User: The target is D-ribose pyranase: MKKEGILNSELAKIADDLGHTDQVCIGDLGLPVPSGVKKIDLALTRGKPSFQEVLDIYLENILVEKVYLAEEIKENNPEQLAILLTKLSADVEIVFVSHETLKLMNHEVKAVVRTGENTPYSNIILQSGVAL

The starting nanobody, numbered sequentially like the target, is: EVQLVESGGGLVQPGGSLRLSCAASGFTISESNMSWVRQAPGKGLEWIGRISSKGDTDYNPSLKSLVTISRDNSKNTLYLQMNSLRAEDTATYYCATALREGGGPTRRDYWGQGTTVTVSS

A model of the two together, with the target as the first chain:
């Protein structure tokens, strides 16, 4: 039995299969998942798991070189953004795009991980880096 | 030991200006993404803006015309210039960063203790 790390079998498989520059989206309850894109639904109920809980586990286990966030989070969810940005080290490039652009980018991600998060614009696309 | 220490807060009249400082030790700010965040009494955290390791800045659009983030790499110090201050800008102001621990993927966030700005007649 796996004791720690990513225990969800679907997310663990994606994490093990990621190549350099492959992308995964972690999103809130309302984020649409494009047809043909794998949905990993972690939502248990409204608010659980939170966006930050899932992001923490992801960042602890997967090397990330770049992230994409919606511009709209800056004004519409500044509390989520403040916490989120404190988790991204300098080696991670941060790119803001429109929410509509972020949704279009989700056509090319390896999976969309749905959280129970119910606050607006709590969505991030994470681009995998290389191991040292 | 990583530390962040904010200073420069105090009482200021409406319409006034103030420059806050964040002195960093234990790491090099020019190799980090640095953020300014504030918390008004009884309110949640509000992101003000950031400066990337490359020097690029991003701001909360609601505050963009009022604030400027800069740094002095020779002093390892981050700054927040605030202009045209209003009562609603009364808050505790924090600088923050995340640093990678060791050689693994683990990250740790660091916050200063904050400096208080009061905008009042």
């Amino acid at each position: 039995m796996k004791k720690e790390g990513i225990l969800n079998s679907e997310l663990a498989k994606i994490a093990d299969d990621l190549g350099h520059t492959d992308q995964v989206c972690i999103g809130d309850l309302g984020l649409p998942v494009p047809s043909g894109v794998k949905k990993i639904d972690l939502a248990l109920t409204r608010g659980k798991p939170s966006f930050q809980e899932v992001l923490d586990i992801y960042l602890e286990n997967i090397l990330v070189e770049k992230v994409y966030l919606a511009e709209e989070i800056k004004e519409n969810n500044p509390e989520q953004l403040a916490i989120l940005l404190t988790k991204l080290s300098a080696d991670v490039e941060i790119v803001f795009v429109s929410h509509e652009t972020l949704k279009l980018m989700n056509h090319e991600v390896k999976a969309v991980v749905r959280t129970g998060e119910n606050t607006p614009y709590s969505n991030i696309i994470l681009q995998s880096g290389v191991a040292l | 030991e990583v530390q962040l220490v904010e200073s420069g807060g105090g009482l200021v009249q409406p319409g006034g200006s103030l420059r806050l400082s964040c002195a960093a030790s234990g790491f090099t700010i020019s190799e980090s993404n640095m953020s300014w965040v504030r918390q008004a009494p009884g309110k949640g955290l509000e992101w003000i803006g950031r400066i990337s390791s490359k020097g690029d800045t991003d701001y909360n659009p609601s505050l963009k015309s009022l604030v400027t983030i800069s740094r002095d790499n020779s002093k390892n110090t981050l700054y927040l210039q605030m202009n045209s201050l209003r009562a609603e800008d009364t808050a505790t102001y924090y600088c923050a960063t995340a640093l990678r621990e060791g050689g693994g993927p683990t990250r740790r966030d660091y916050w200063g203790q904050g400096t208080t700005v009061t905008v009042s007649s």

Model: All structures and binding outcomes here are computed predictions, not measurements.

User: How does the nanobody mutant with Ser32Asn and Asp56Ile stack up against the starting design?

Model: It is predicted to fall behind. In the starting binder, Ser32 in CDR1 only grazes target Ala90, and Asp56 in CDR2 has no steady partner on the target. The mutant cannot be placed reliably, and those sparse contacts do not explain why.

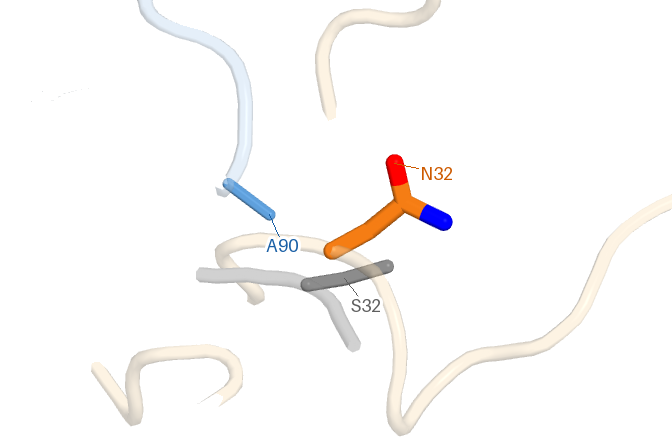
Ser32Asn is shown near target Ala90, with the old side chain gray, the new one orange and the target blue. Dashes in these pictures mark polar contacts in a single prediction; some don't hold up in repeat predictions, and the text doesn't count them.

User: Does binding go down with Arg100Trp and Arg107Glu?

Model: Yes, predicted binding drops sharply. In CDR3, Arg100 forms a salt bridge with target Asp91, and Arg107 rests against target Lys87. The mutant has no dependable pose. Removing both positive charges and adding a negative one near Asp91 is a plausible cause.

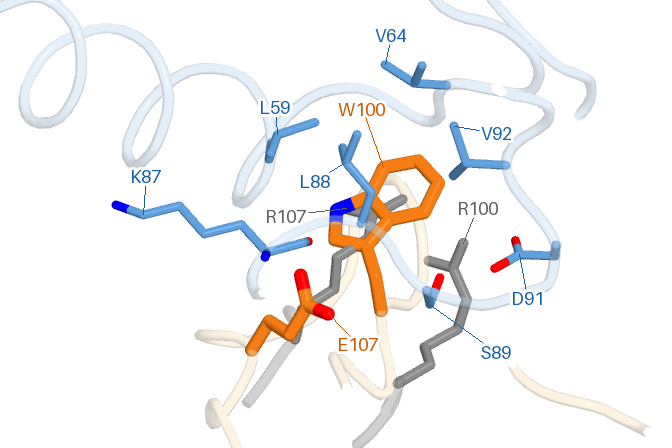
Arg100Trp and Arg107Glu are overlaid on the earlier pose near target Lys87, Ser89 and Asp91.

User: Does Leu99Tyr weaken or strengthen the grip?

Model: It weakens the predicted grip. Leu99 in CDR3 just brushes target Ser89, and with tyrosine no clear binding arrangement emerges. So light a contact explains little, though the larger ring might disturb the loop's shape.

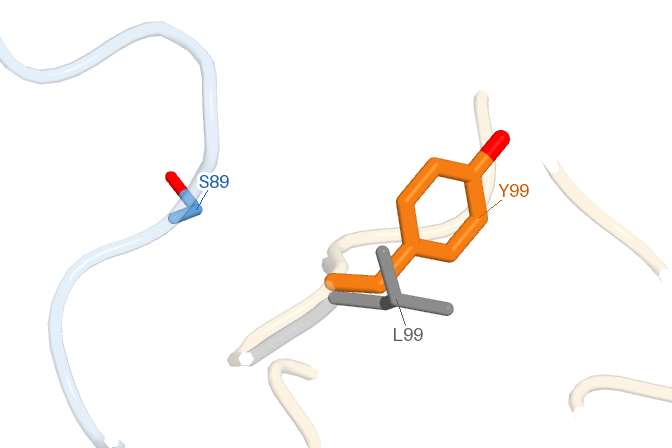
Leu99Tyr is shown beside target Ser89.

User: How does Arg107Ser with Asp109Tyr compare with the best design so far?

Model: It is predicted to land far behind the start, which still leads. These CDR3 positions originally lie against target Lys87 and Thr86, respectively, at the end of a helix. The mutant's placement is uncertain. Serine may be too short, tyrosine too bulky, or both.

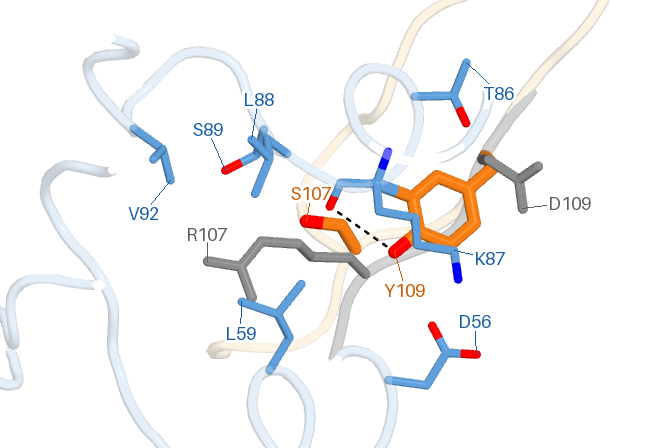
Arg107Ser and Asp109Tyr are shown near target Thr86, Lys87 and Leu88.

User: Is binding reduced by Arg50Phe together with Ser53Asn?

Model: No, it is predicted to stay about level, so neither CDR2 change is kept. Arg50 touches target Ile94 and hydrogen-bonds to its backbone, whereas Phe50 gives up that bond and lies against target Ile94 and Phe96. Asn53 turns a faint contact with target Ala90 into a hydrogen bond to its backbone. Elsewhere, binder Glu46, Ser62 and Ala98 lose their links to target Pro78, Glu75 and Leu88, respectively, so gains and losses may cancel.

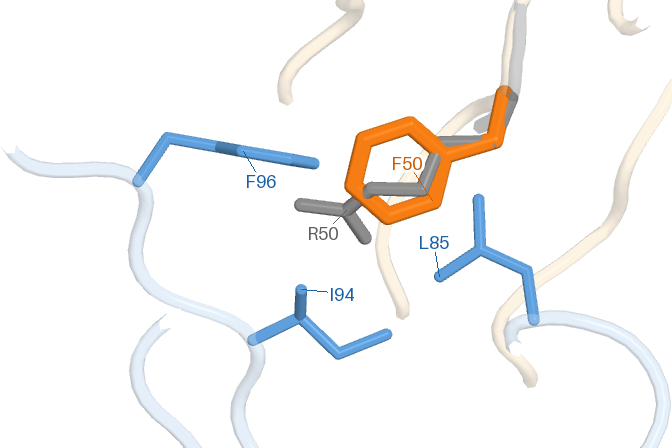
Arg50Phe is shown with target Leu85, Ile94 and Phe96.

User: Do Leu99Tyr and Arg107Lys loosen or tighten the hold?

Model: They greatly loosen the predicted hold. The original residues meet target Ser89 and Lys87, but the mutant yields no trustworthy complex. Since Leu99Tyr alone costs less, lysine appears to add harm, suggesting that positive charge alone cannot replace arginine here.

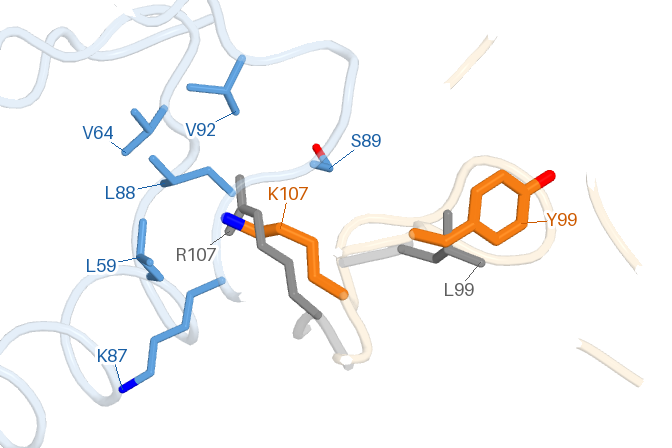
Leu99Tyr and Arg107Lys are shown near target Lys87, Leu88 and Ser89.

User: Where does Asn33Tyr stand against the best design so far?

Model: Far behind it in predicted binding. Asn33 in CDR1 hydrogen-bonds to the backbone of target Ser89 and Val92. With tyrosine, the binder finds no convincing fit. A small amide can approach this loop closely, where a large ring probably cannot.

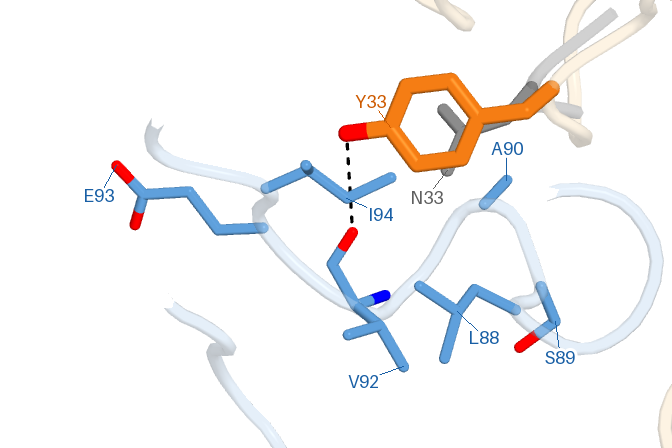
Asn33Tyr is shown with target Ser89, Ala90 and Val92.

User: Does binding fall after Ala98Asp?

Model: Yes, it is predicted to fall steeply. Ala98 in CDR3 nestles against target Lys87 and Leu88, while the mutant's contacts cannot be assigned reliably. Aspartate probably forces a charge, which prefers water, into a space suited to a methyl group.

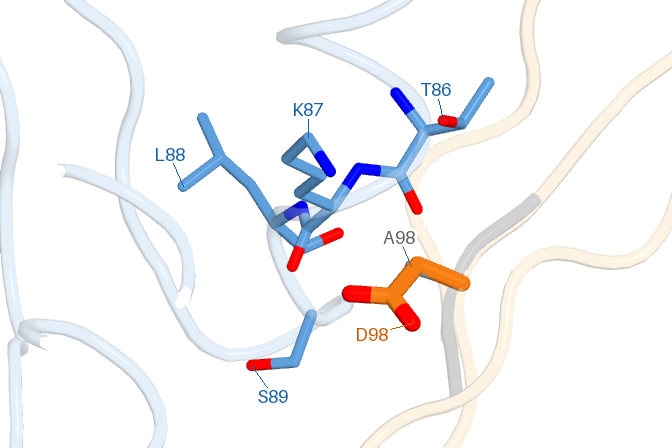
Ala98Asp is shown with target Thr86, Lys87, Leu88 and Ser89.

User: Is the grip weaker or stronger with Asn33Phe and Thr97Leu?

Model: Weaker, by prediction. Phenylalanine's side chain cannot make Asn33's hydrogen bonds to the target loop, and leucine adds bulk where Thr97 in CDR3 skims target Thr86. Either could matter, and there is no firm pose to help separate them.

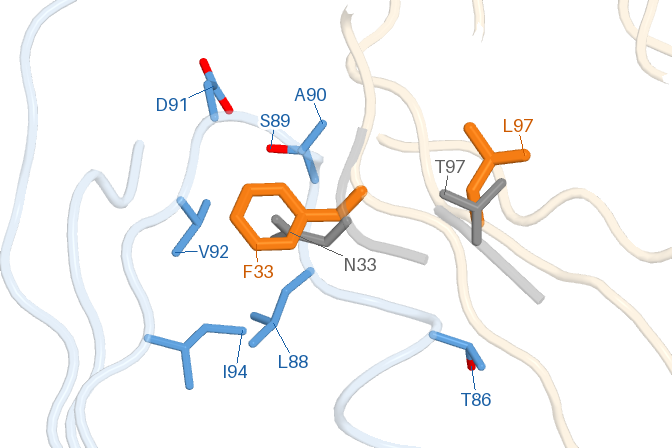
Asn33Phe and Thr97Leu are shown near target Thr86, Ser89 and Val92.

User: How does Pro105Leu with Arg107Phe measure up?

Model: It is predicted to trail the best design so far. Pro105 in CDR3 sits against target Glu60 and Leu63, and Arg107 against target Lys87. The mutant's binding geometry is unresolved. Losing proline's rigidity or arginine's polar tip could each contribute.

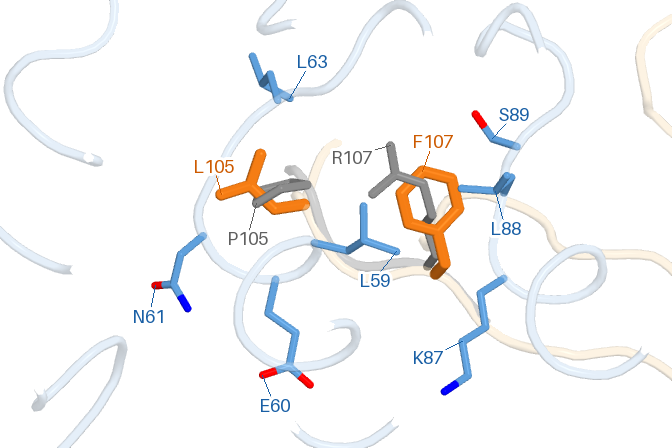
Pro105Leu and Arg107Phe are shown near target Glu60, Leu63 and Lys87.

User: Does Arg107Phe alone lower binding?

Model: Yes, predicted binding goes down even with Pro105 intact. Again, no reliable pose shows what becomes of the contact with target Lys87. A rigid, nonpolar ring seems a poor substitute for arginine's flexible reach and hydrogen-bonding tip.

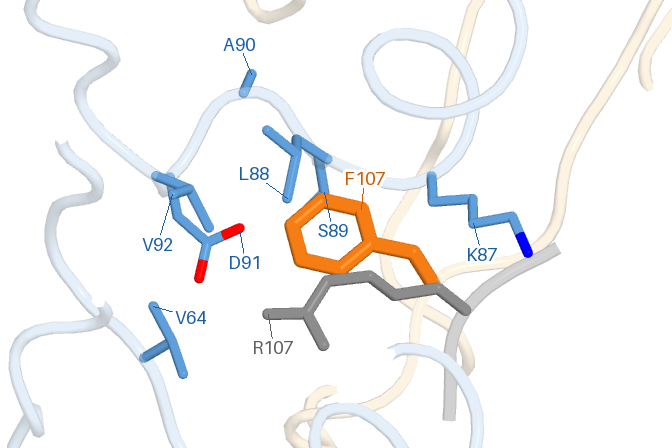
Arg107Phe is overlaid on the earlier pose near target Lys87, Ser89 and Asp91.

User: Do Ser32Asn and Asp109Ser weaken or strengthen the grip?

Model: They strengthen the predicted grip greatly, making this the best design so far, and both are carried forward. Asn32 only grazes target Ala90, as serine does. Where Asp109 simply rests on target Thr86, Ser109 hydrogen-bonds to both its side chain and its backbone. Binder Trp47 also gains contact with target Pro78, while binder Arg107 reaches target Ser89 and forms a salt bridge with target Asp91.

A small, neutral hydroxyl may suit this helix end better than a negative charge and let CDR3 settle. Neither change is tested alone, however, so the credit belongs to the pair.

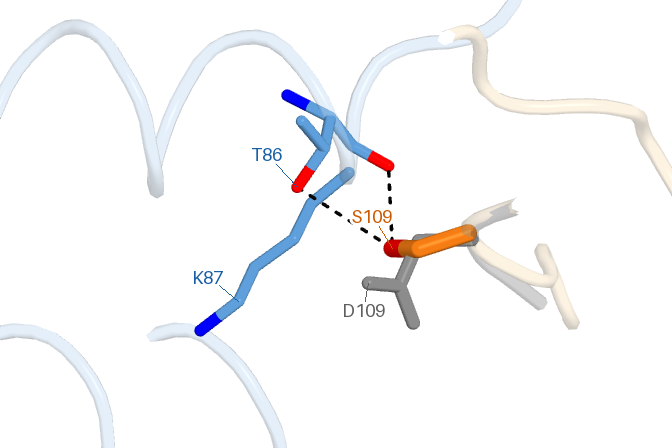
Asp109Ser is shown with target Thr86 and Lys87.

User: How does adding Asp58Val stack up against that design?

Model: It is predicted to fall far behind. Asp58 in CDR2 forms a salt bridge with target Lys74, on a helix. Valine cannot pair with that charge, which may be why the mutant has no well-defined position on the target.

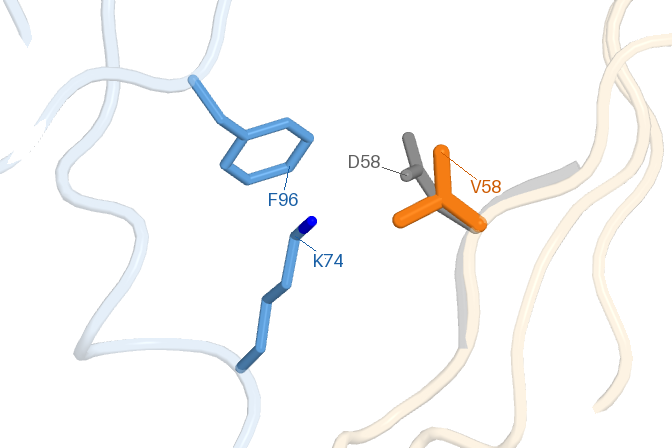
Asp58Val is overlaid on the earlier pose near target Lys74 and Phe96.

User: Does binding go down with Ser52Asp?

Model: No, predicted binding goes up, and the change joins the best design so far. Neither serine nor aspartate at this CDR2 position touches the target consistently, and binder Ser109 even loses its hydrogen bonds to target Thr86. The contacts do not explain the gain.

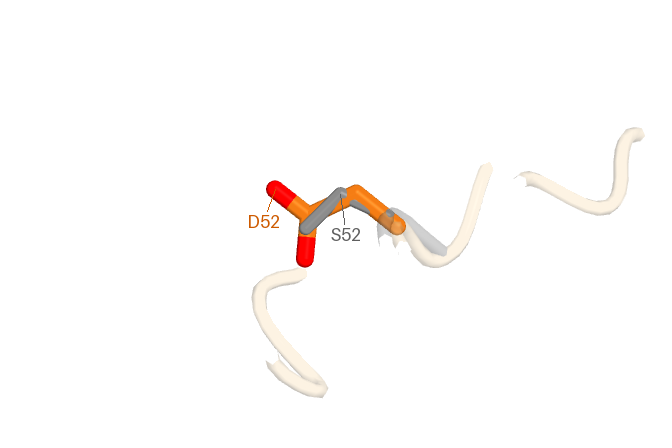
Ser52Asp is shown with no target residue close enough to draw.

User: Do Asn33Ser and Asp58Tyr loosen or tighten the hold?

Model: They loosen the predicted hold severely. In the best design so far, Asn33 now rests against target Ala90, and Asp58 still pairs with target Lys74. The mutant cannot be positioned with confidence. Losing the salt bridge is a likely cause, as with Asp58Val, though serine may contribute.

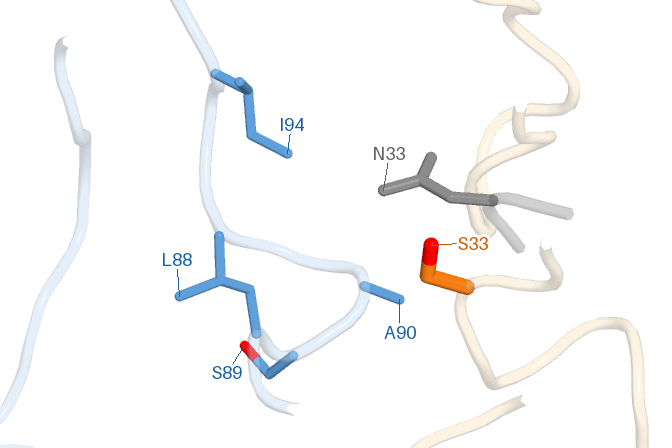
Asn33Ser is shown near target Ser89, Ala90 and Ile94.

User: How does Asp58Lys compare with the best design so far?

Model: Its predicted binding is far poorer. The negative partner of target Lys74 becomes a positive one, and no credible complex results. Repulsion is possible, but neutral valine also fares badly, so losing the attraction may be enough.

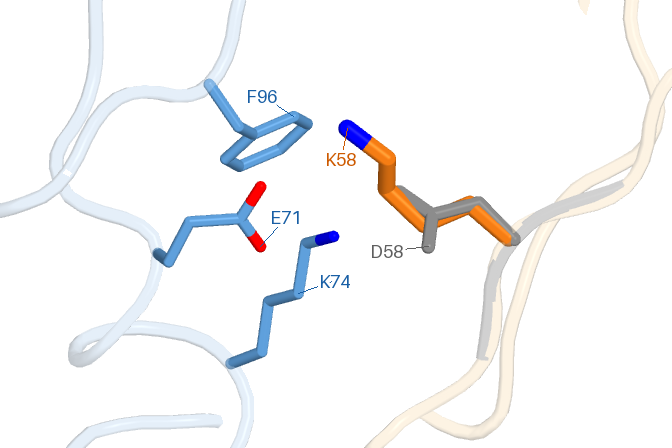
Asp58Lys is overlaid on the earlier pose near target Glu71, Lys74 and Phe96.

User: Does binding decline with Asn33Ile and Asp58Ser?

Model: Yes, a large decline is predicted. Isoleucine puts a branched, nonpolar group where Asn33 meets target Ala90, and serine lacks the charge to pair with target Lys74. The new contacts are uncertain, but the result fits a need for Asp58 without isolating either change.

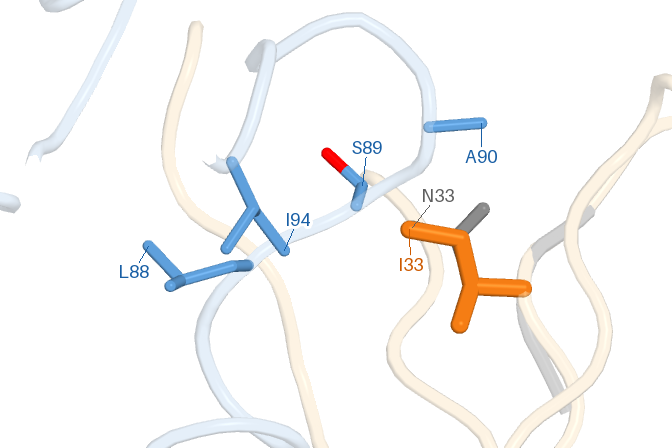
Asn33Ile is overlaid on the earlier pose near target Ser89, Ala90 and Ile94.

User: Is the grip weaker or stronger with Ala96Tyr and Ala98Leu?

Model: It is predicted to be much weaker. In CDR3, Ala96 lightly touches target Thr86, and Ala98 fits against the target stretch from Thr86 to Ser89. The mutant has no settled pose, perhaps because one or both larger side chains hold the surfaces apart.

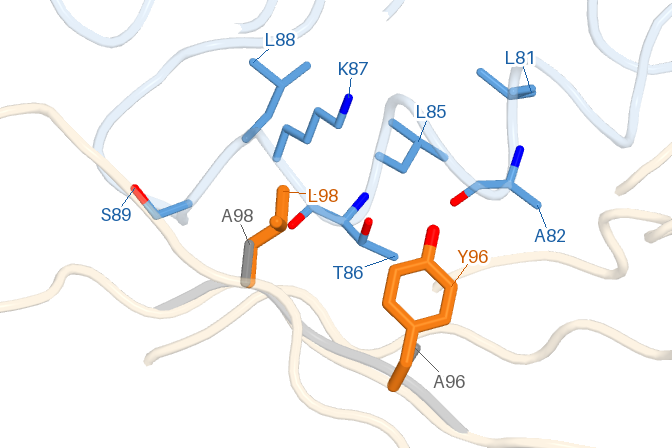
Ala96Tyr and Ala98Leu are overlaid on the earlier pose near target Leu85, Thr86, Lys87 and Leu88.

User: Which design is best overall, and what does this target want from a binder?

Model: The best carries Ser32Asn, Ser52Asp and Asp109Ser, and is predicted to bind far better than the start. Its sequence is: EVQLVESGGGLVQPGGSLRLSCAASGFTISENNMSWVRQAPGKGLEWIGRIDSKGDTDYNPSLKSLVTISRDNSKNTLYLQMNSLRAEDTATYYCATALREGGGPTRRSYWGQGTTVTVSS

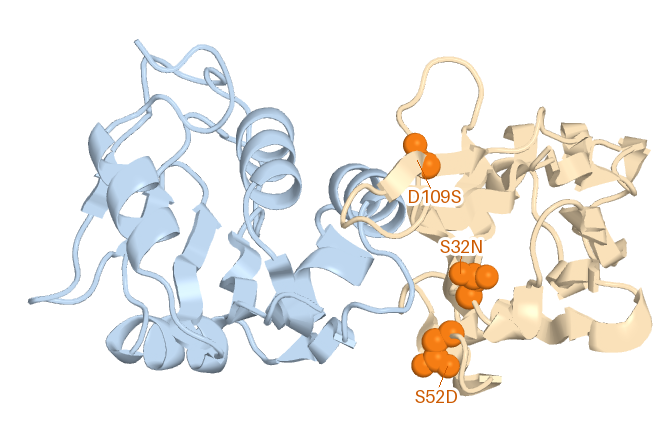
The whole final complex is shown with the target pale blue, the binder pale orange and the side chains that differ from the start as orange spheres.

The predictions favor matched charges at two sites: binder Asp58 opposite target Lys74, and binder Arg100 and Arg107 opposite target Asp91. Every mutant replacing one of these fares worse, although Arg100 is never changed alone.

Along the target stretch from Thr86 to Ala90, they favor compact binder side chains: alanine at 98, asparagine at 33, and serine at 109 in company with Asn32. Aspartate at 52 is also favored, for no evident structural reason.

The binder's framework covers the helical surface in the modelled complex. Trp47 lies against target Lys74, Pro78, Leu81, Ala82 and Leu85, while Val37, Glu46, Pro61 and Trp111 add packing, and Asn60 and Ser62 add hydrogen bonds. These positions are never varied, so their importance is inferred from contacts alone.

The predictions argue against removing the negative charge at binder position 58, replacing Arg107 even with lysine, placing aromatic rings at 33 or 99, and bringing negative charge or, probably, extra bulk to 98.